The target is a DUF4406 domain-containing protein from metagenomes.

Target sequence: MKYITSLIKMKLIYVAGKYNSTSEVGLERNIRHAEEAAKRLWLEGWAVICPHKNTAHFGGLLEDPQKDRELWMAGDKEMVRRCDAIYMLNNWQASGGATEELELAKELGLEIYFE

Starting minibinder sequence: MKIYIRMILKDDEDDTLEDVLSDFFHLLAFIKEQGRPVASVELDLDDGIMTITPADDDVDEAEKFYFKLRRELERLQRERRRRR

Computed backbone of the complex, before any changes:
């Protein structure tokens, strides 16, 4: 398989897209959407950071909702800073977090994929 | 900086290879009508994903181009679903 030949050094890509939903079904759909993209990127030879799979259901660890959201965004932006590329899921416009991550990727000069 | 646009042409289990190829050729014609230079266009037949690489690295223009392409694809897919 062609993507295995690059095991010495892999480029790192961050998957950005909508997570939150008003329903549990919508939340799972958003996670599955990101998961499907991440799997394809792994098979293409990327090492993938997928926050939807990393911190799914972590919301509410801090009692202050604003501080809770700030914690996750700070971590996610740190991960973006360490990536070579960002992959924008086709639902990203509905996400303020994903929009912030795209702006950071632009500032950093990362490779950008629009799905 | 490199910019890549991916159009998911196989969006439904019922989408056939013929549906994917029809949309691919339609989008190629649409790209040519827009007049924006592209460096490459690829179609992955297994995944049904069309990858368009703009010839330049203007992120703002690439983002606008992406939305035009996405709107056109959504129209094609909606029309196909209506006929089923």
């Amino acid at each position: 398989m062609k993507y295995i030949t690059s095991l010495i050094k892999m480029k790192l890509i961050y998957v950005a897209g909508k997570y939150n939903s008003t329903s549990e079904v919508g939340l799972e759909r958003n996670i599955r959407h990101a998961e499907e993209a991440a799997k394809r990127l792994w098979l293409e030879g990327w090492a993938v950071i997928c926050p939807h799979k990393n911190t799914a259901h972590f919301g509410g660890l801090l009692e202050d909702p604003q501080k809770d959201r700030e914690l996750w965004m700070a971590g996610d932006k740190e991960m973006v800073r360490r990536c070579d590329a960002i992959y924008m899921l086709n639902n990203w416009q509905a996400s303020g977090g994903a929009t912030e991550e795209l702006e950071l990727a632009k500032e950093l000069g990362l490779e950008i994929y629009f799905e | 900086m490199k910019i890549y646009i991916r159009m998911i042409l196989k969006d439904d289990e019922d989408d056939t290879l013929e549906d994917v190829l029809s949309d691919f050729f339609h989008l190629l014609a649409f790209i040519k009508e827009q007049g924006r230079p592209v460096a490459s266009v690829e179609l992955d037949l297994d995944d049904g994903i069309m990858t368009i690489t703009p010839a330049d690295d203007d992120v703002d223009e690439a983002e606008k181009f992406y939305f035009k392409l996405r709107r056109e694809l959504e129209r094609l897919q909606r029309e196909r679903r209506r006929r089923r």

All structures and binding effects described here are computed, not measured.

The first round puts phenylalanine in place of the binder's Arg6, on strand 1, and asparagine in place of Glu63, on helix 2. Arg6 forms a salt bridge with target Glu44, lies against Tyr87 and Tyr113, and pairs with the Phe114 backbone. Binder Glu63 bridges to target Lys106 and rests on Trp92 and Phe114. For this variant, the predicted strength of binding shrinks sharply. No reliable binding mode emerges, plausibly because neutral side chains cannot sustain the salt bridges.

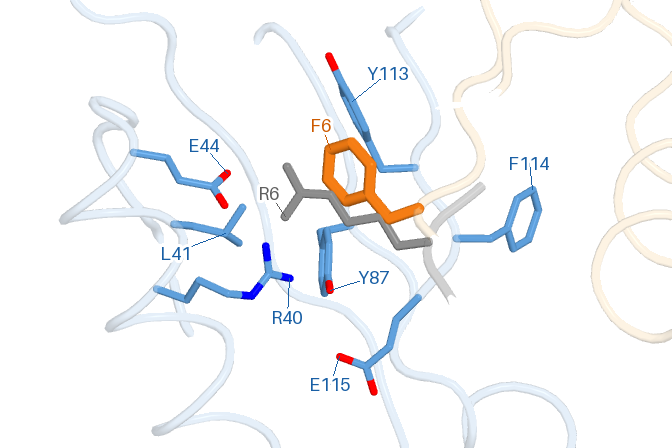
Phenylalanine in place of Arg6 near target Glu44, Tyr87 and Tyr113, with the old side chain gray, the new one orange and target residues blue. Here and below, any dashes link polar atoms that lie close in one sampled model; the text goes by what most predictions agree on, which may be fewer bonds.

Round 2 tests tryptophan in place of Met1, arginine in place of Lys2 and lysine in place of Ile8. The original residues touch target Gly109, Glu111 and Glu115, respectively, and Lys2 also pairs with the target's Ile112 backbone. The combination seems to diminish predicted affinity greatly. The binder cannot be placed with confidence, so contacts do not reveal the cause.

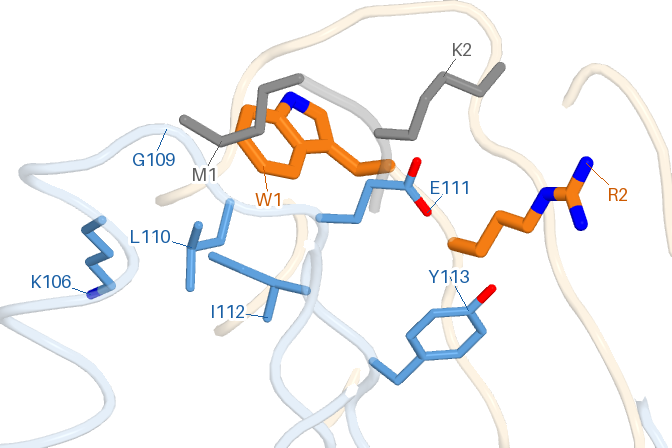
Tryptophan in place of Met1 and arginine in place of Lys2, overlaid on the starting pose near target Gly109, Glu111 and Ile112.

Round 3 has serine in place of Arg6 and aspartate in place of Glu63, the partners of target Glu44 and Lys106. The computed result is much weaker binding, with no dependable pose. Serine lacks arginine's charge and reach, and aspartate, though still acidic, may be too short to stand in for glutamate.

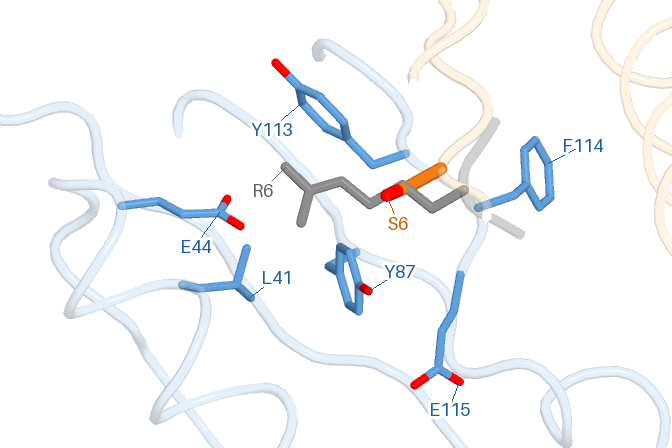
Serine in place of Arg6, beside target Glu44, Tyr87 and Tyr113.

In round 4, histidine in place of Tyr4 accompanies aspartate in place of Glu63, the partner of target Lys106. Tyr4, on strand 1, makes backbone hydrogen bonds with target Ile112 and Phe114 and leans on Tyr113. With these substitutions, the binder is expected to bind far less avidly. Its placement is uncertain, and although aspartate recurs from round 3, neither round isolates it.

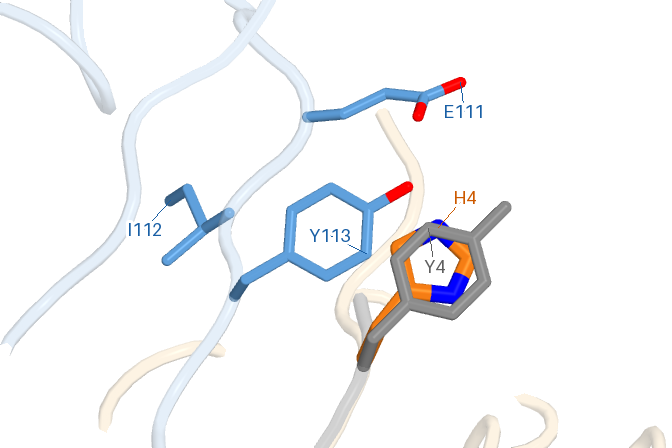
Histidine in place of Tyr4, with target Glu111, Ile112 and Tyr113.

Round 5 combines valine in place of Ile5, leucine in place of Ile8 and asparagine in place of Glu63. Ile5 grazes target Phe114, Ile8 meets target Glu115, and Glu63 pairs with target Lys106. The computed verdict is a large loss, without a credible pose. The strand substitutions are chemically conservative, which makes the lost charge a reasonable but unproven suspect.

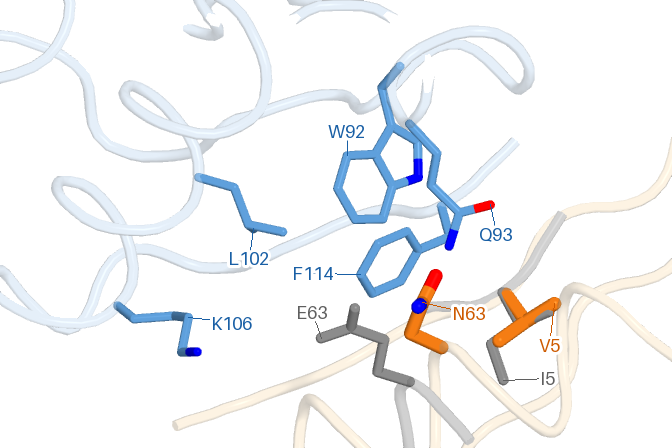
Asparagine in place of Glu63 and valine in place of Ile5, near target Trp92, Lys106 and Phe114.

Round 6 introduces methionine in place of Tyr4, which lies on target Tyr113, and asparagine in place of Arg70, which reaches from helix 2 to hydrogen-bond with the target's Asn90 backbone. Predicted binding strength for this variant falls steeply. No settled complex results. Asparagine may be too short to reach Asn90, though methionine could also contribute.

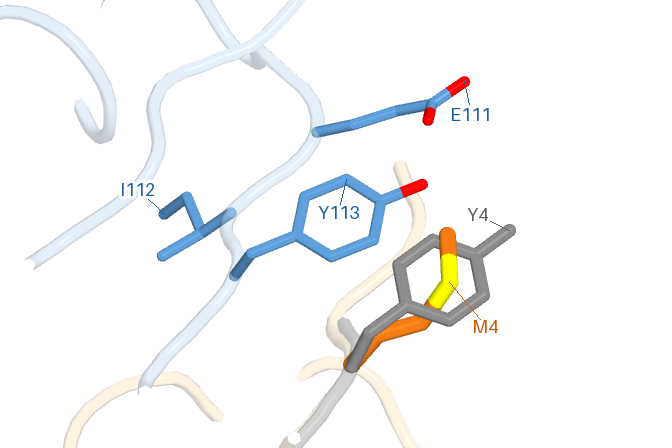
Methionine in place of Tyr4, beside target Glu111, Ile112 and Tyr113.

Round 7 uses glutamate in place of Arg6, alanine in place of Glu63 and histidine in place of Phe67. Arg6 and Glu63 bridge to target Glu44 and Lys106, while Phe67, on helix 2, covers target Trp92 and Gln93. The set appears to diminish modelled affinity severely. The pose is unresolved, but glutamate would probably repel target Glu44, and alanine offers Lys106 no countercharge.

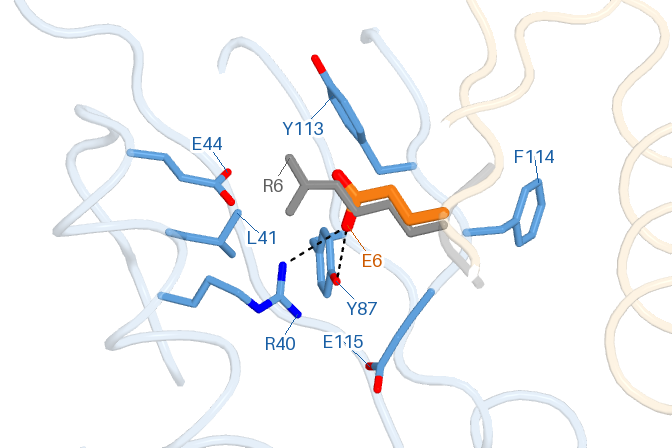
Glutamate in place of Arg6, near target Arg40, Glu44 and Tyr87.

Round 8 pairs methionine in place of Tyr4, the neighbor of target Tyr113, with arginine in place of Tyr66. From helix 2, Tyr66 contacts target Phe114 and Glu115 and hydrogen-bonds to the latter's backbone. The calculation gives far weaker binding and no trustworthy arrangement of the chains. Losing the ring over target Phe114 may matter, but its effect cannot be separated from that of methionine.

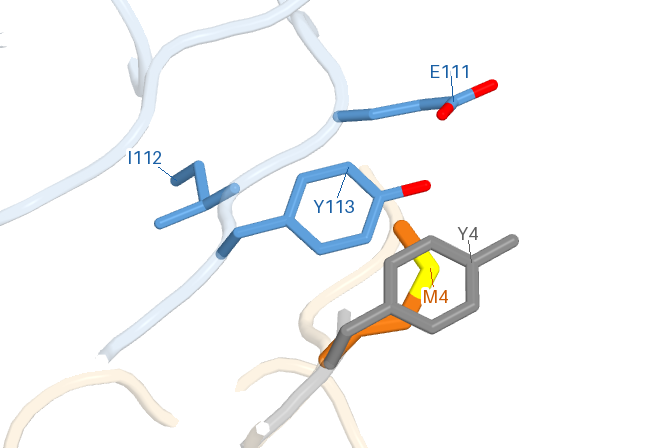
Methionine in place of Tyr4, shown with target Glu111, Ile112 and Tyr113.

Round 9 puts arginine in place of Met1, which touches target Gly109 from the binder's N-terminal loop, and glutamate in place of Tyr4, beside target Tyr113. With this pair, the binder is predicted to bind the target more avidly, and the variant becomes the current lead. Arg1 lies against target Lys106 and Gly109 and hydrogen-bonds to the backbones of Lys106 and Leu110. Glu4 preserves the strand pairing and the Tyr113 contact. Binder Ile5 settles onto target Phe114 and Tyr66 onto target Trp92, while Arg6 leaves target Tyr113. Arginine's hydrogen-bond donors suit the backbone carbonyls often exposed where a helix ends, which may explain the gain, although Glu4 could share in it.

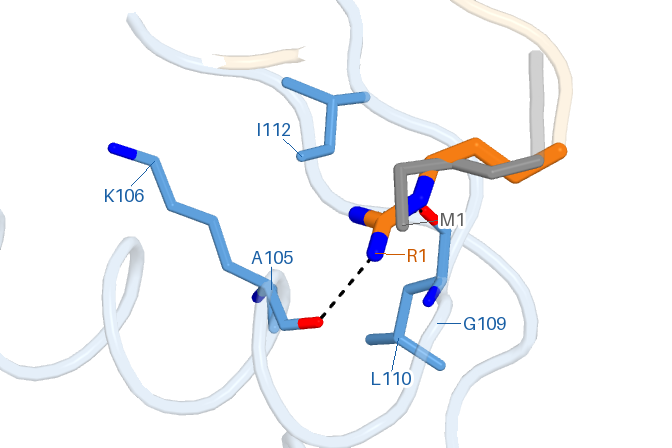
Arginine in place of Met1, near target Lys106, Gly109 and Leu110.

Round 10 gives the current lead alanine in place of Glu4, glutamate in place of Leu45 and tryptophan in place of Tyr66. Glu4 pairs with the target strand, Leu45 sits in a loop without lasting target contact, and Tyr66 touches target Trp92, Phe114 and Glu115. The predicted verdict is a gain, and all three substitutions enter the current lead. Trp66 keeps the tyrosine's contacts and extends to target Asn90 and Gln93, while Ala4 retains the pairing and still meets target Tyr113. Binder Phe67 withdraws from target Trp92 and Gln93, Ile5 eases off target Phe114, and Arg6 comes near the like-charged target Arg40. The broader indole ring plausibly outweighs these costs, though it is not tested alone.

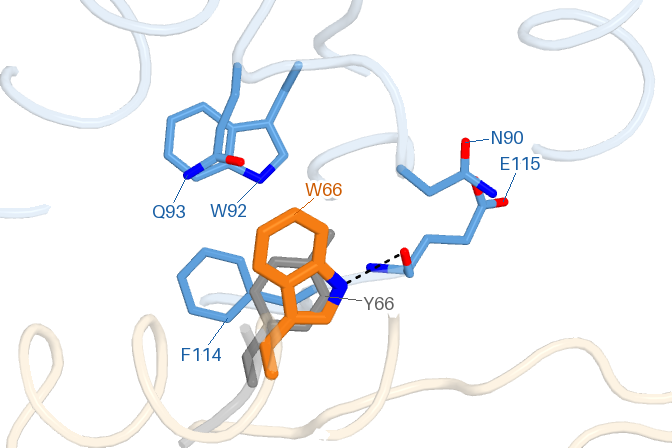
Tryptophan in place of Tyr66, with target Asn90, Trp92, Gln93, Phe114 and Glu115.

Round 11 tries serine in place of Ala4, which pairs with target Ile112 and Phe114, and threonine in place of Ile5, which only brushes Phe114. For this variant, computed binding strength drops far below that of the current lead. No convincing pose is found. The added hydroxyl groups may be costly to bury or may unsettle strand 1.

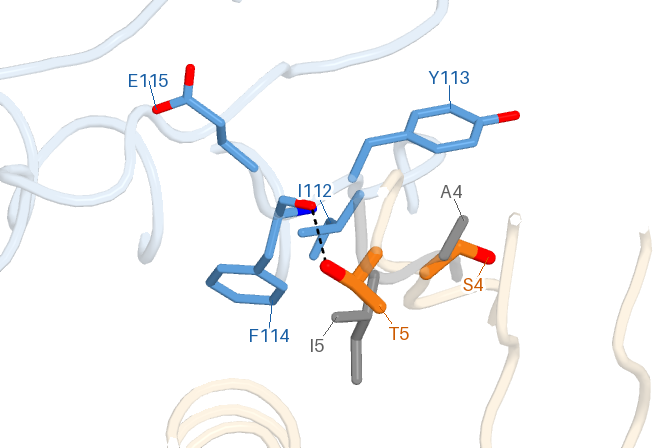
Serine in place of Ala4 and threonine in place of Ile5, along target Ile112, Tyr113 and Phe114.

Round 12 has methionine in place of Arg1, valine in place of Arg6 and glutamine in place of Arg70. On the target, these arginines engage the Lys106 and Leu110 backbones, Glu44 and Tyr87, and Asn90, respectively. Replacing them seems to cut predicted affinity drastically. Met1 touches only target Gly109, Val6 keeps just the backbone pairing with target Phe114, and Gln70 skims target Asn90 and Glu115. The combined loss of polar contacts is the likely cause.

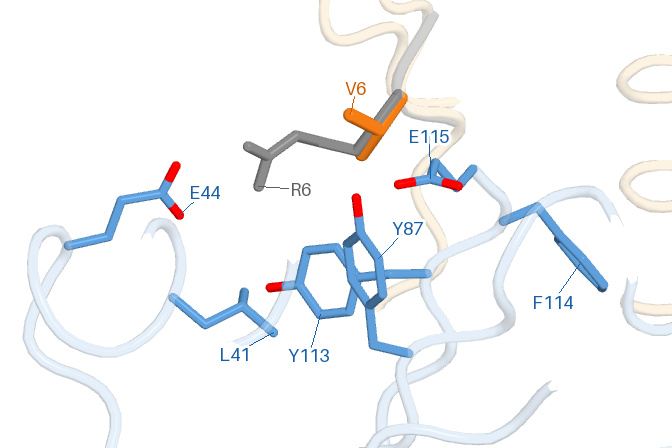
Valine in place of Arg6, near target Glu44, Tyr87 and Phe114.

Round 13 introduces lysine in place of Ala4, next to target Tyr113, and phenylalanine in place of Ile8, next to target Glu115. Much weaker binding is computed. Lys4 keeps alanine's contacts, Phe8 adds target Arg40, Lys2 bonds to the target's Gly109 backbone, and Ile5 regains target Phe114. However, binder Arg1 loses its hold on target Lys106 and Gly109. That shift may contribute, but the contacts do not readily explain so large a decline.

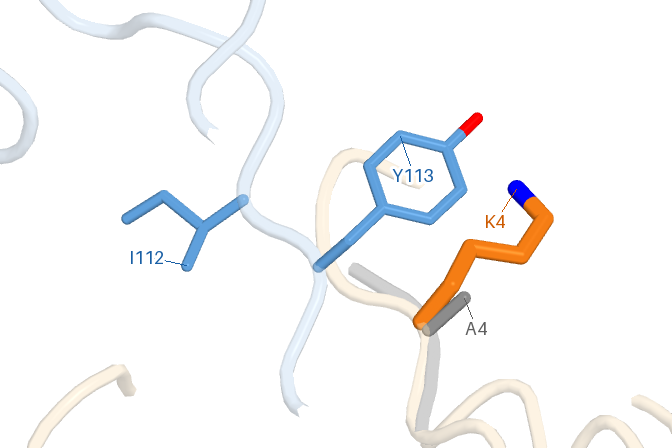
Lysine in place of Ala4, beside target Ile112 and Tyr113.

Round 14 puts leucine in place of both Ile49, which rests against target Arg40 from strand 3, and Phe67, now only lightly touching target Gln93. By prediction, the binder may well bind about as before, and the current lead is retained. Leu49 makes glancing contact with target Arg40 and Glu44, as Leu67 does with target Gln93. Both positions appear peripheral in this design.

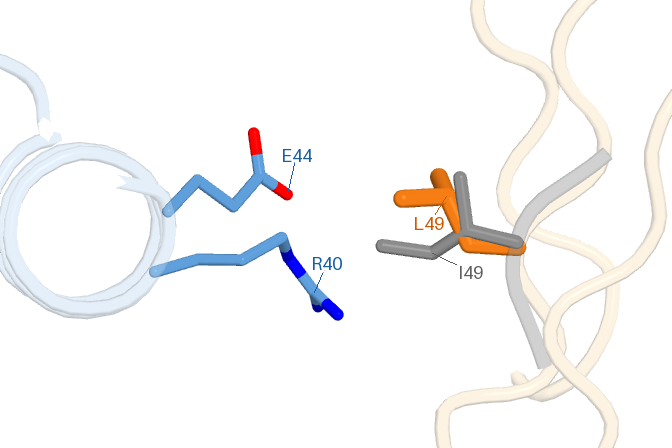
Leucine in place of Ile49, with target Arg40 and Glu44.

Round 15 tests methionine in place of Arg1 and isoleucine in place of Arg6. The former arginine bonds to the target's Lys106 and Leu110 backbones, and the latter bridges to target Glu44. The modelled verdict is a loss. Met1 lies on target Gly109 and Leu110, and Ile6 contacts target Phe114 while keeping the backbone pairing. Nonpolar contact apparently does not compensate for the arginines' polar interactions.

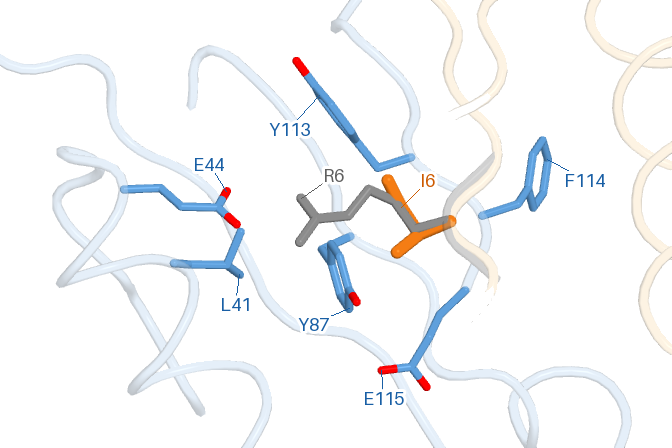
Isoleucine in place of Arg6, near target Glu44, Tyr87 and Phe114.

Round 16 combines proline in place of Ala29, glycine in place of Asp57 and tyrosine in place of Trp66. Ala29, in helix 1, and Asp57, in a loop, have no persistent target contact, whereas Trp66 spans target Asn90, Trp92, Gln93, Phe114 and Glu115. The variant's predicted strength of binding shrinks. Tyr66 holds only Phe114 and Glu115, although binder Phe67 returns to target Trp92 and Gln93 and Arg70 bonds to the target's Asn90 backbone. The decline fits a preference for the larger ring, but proline and glycine could also destabilize the binder.

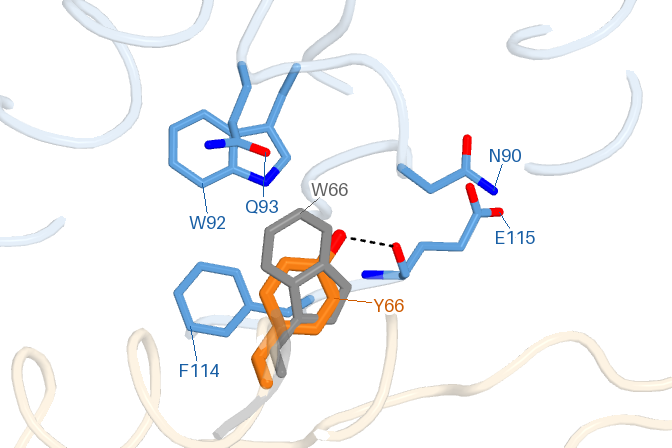
Tyrosine in place of Trp66, with target Asn90, Trp92, Gln93 and Phe114.

Round 17 uses phenylalanine in place of Ile49, isoleucine in place of Glu63 and asparagine in place of Arg70, residues that contact target Arg40, Lys106 and Asn90, respectively. Together they seem to diminish computed affinity. Ile63 still lies on target Trp92 and Phe114 but forms no salt bridge, Phe49 scarcely reaches target Glu44, and Asn70 has no stable partner. These losses probably outweigh a firmer contact between binder Phe67 and target Gln93.

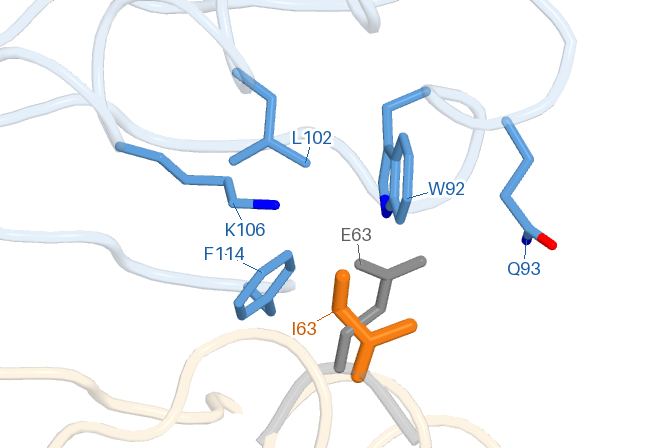
Isoleucine in place of Glu63, near target Trp92, Lys106 and Phe114.

Round 18 puts glutamine in place of Arg6 and tyrosine in place of Glu63, the salt-bridge partners of target Glu44 and Lys106. The computed outcome is weaker binding. Gln6 hydrogen-bonds to target Tyr87 and keeps its backbone pairing. Tyr63 rests on target Trp92 and bonds to Gln93, but leaves Phe114 and Lys106. Neutral hydrogen bonds seem an incomplete replacement for the charge pairs.

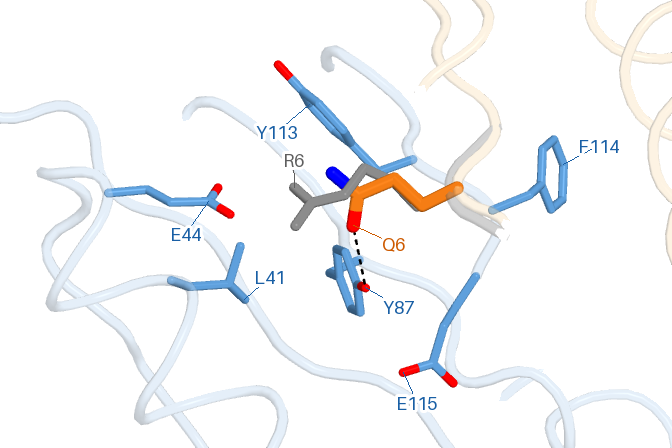
Glutamine in place of Arg6, beside target Glu44, Tyr87 and Phe114.

The best design overall comes from round 10. It has a confidently modelled interface and is predicted to bind far better than the start. It carries arginine in place of Met1, alanine in place of Tyr4, glutamate in place of Leu45 and tryptophan in place of Tyr66.

Final sequence: RKIAIRMILKDDEDDTLEDVLSDFFHLLAFIKEQGRPVASVELDEDDGIMTITPADDDVDEAEKFWFKLRRELERLQRERRRRR

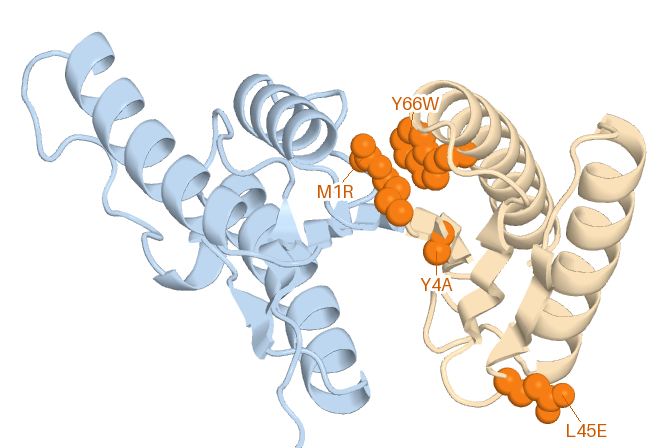
The final complex, with the target pale blue, the binder pale orange and side chains that differ from the start as orange spheres.

The predictions favor a binder whose first strand pairs with the backbone of target Ile112 and Phe114 through positions 2, 4 and 6. Position 4 needs no aromatic ring, since glutamate and alanine both appear in improved designs. Along this segment, the favored side chains are Arg1 for the target backbone at Lys106 and Leu110, and Arg6 for target Glu44 and Tyr87, with Lys2 and Ile8 resting on target Glu111 and Glu115. On helix 2, they are a broad aromatic Trp66 across the target's Trp92 and Phe114 surface, acidic Asp60 and Glu63 for target Lys106, nonpolar Val59 against target Ile112, and a long Arg70 reaching target Asn90. Binder positions 49 and 67 tolerate leucine.

The predictions disfavor variants that remove or reverse the charge at binder position 6, shorten or neutralize Glu63, shorten Arg70, or put small hydroxyl side chains at positions 4 and 5 together. Because every round changes several residues, each preference for a single position remains an inference.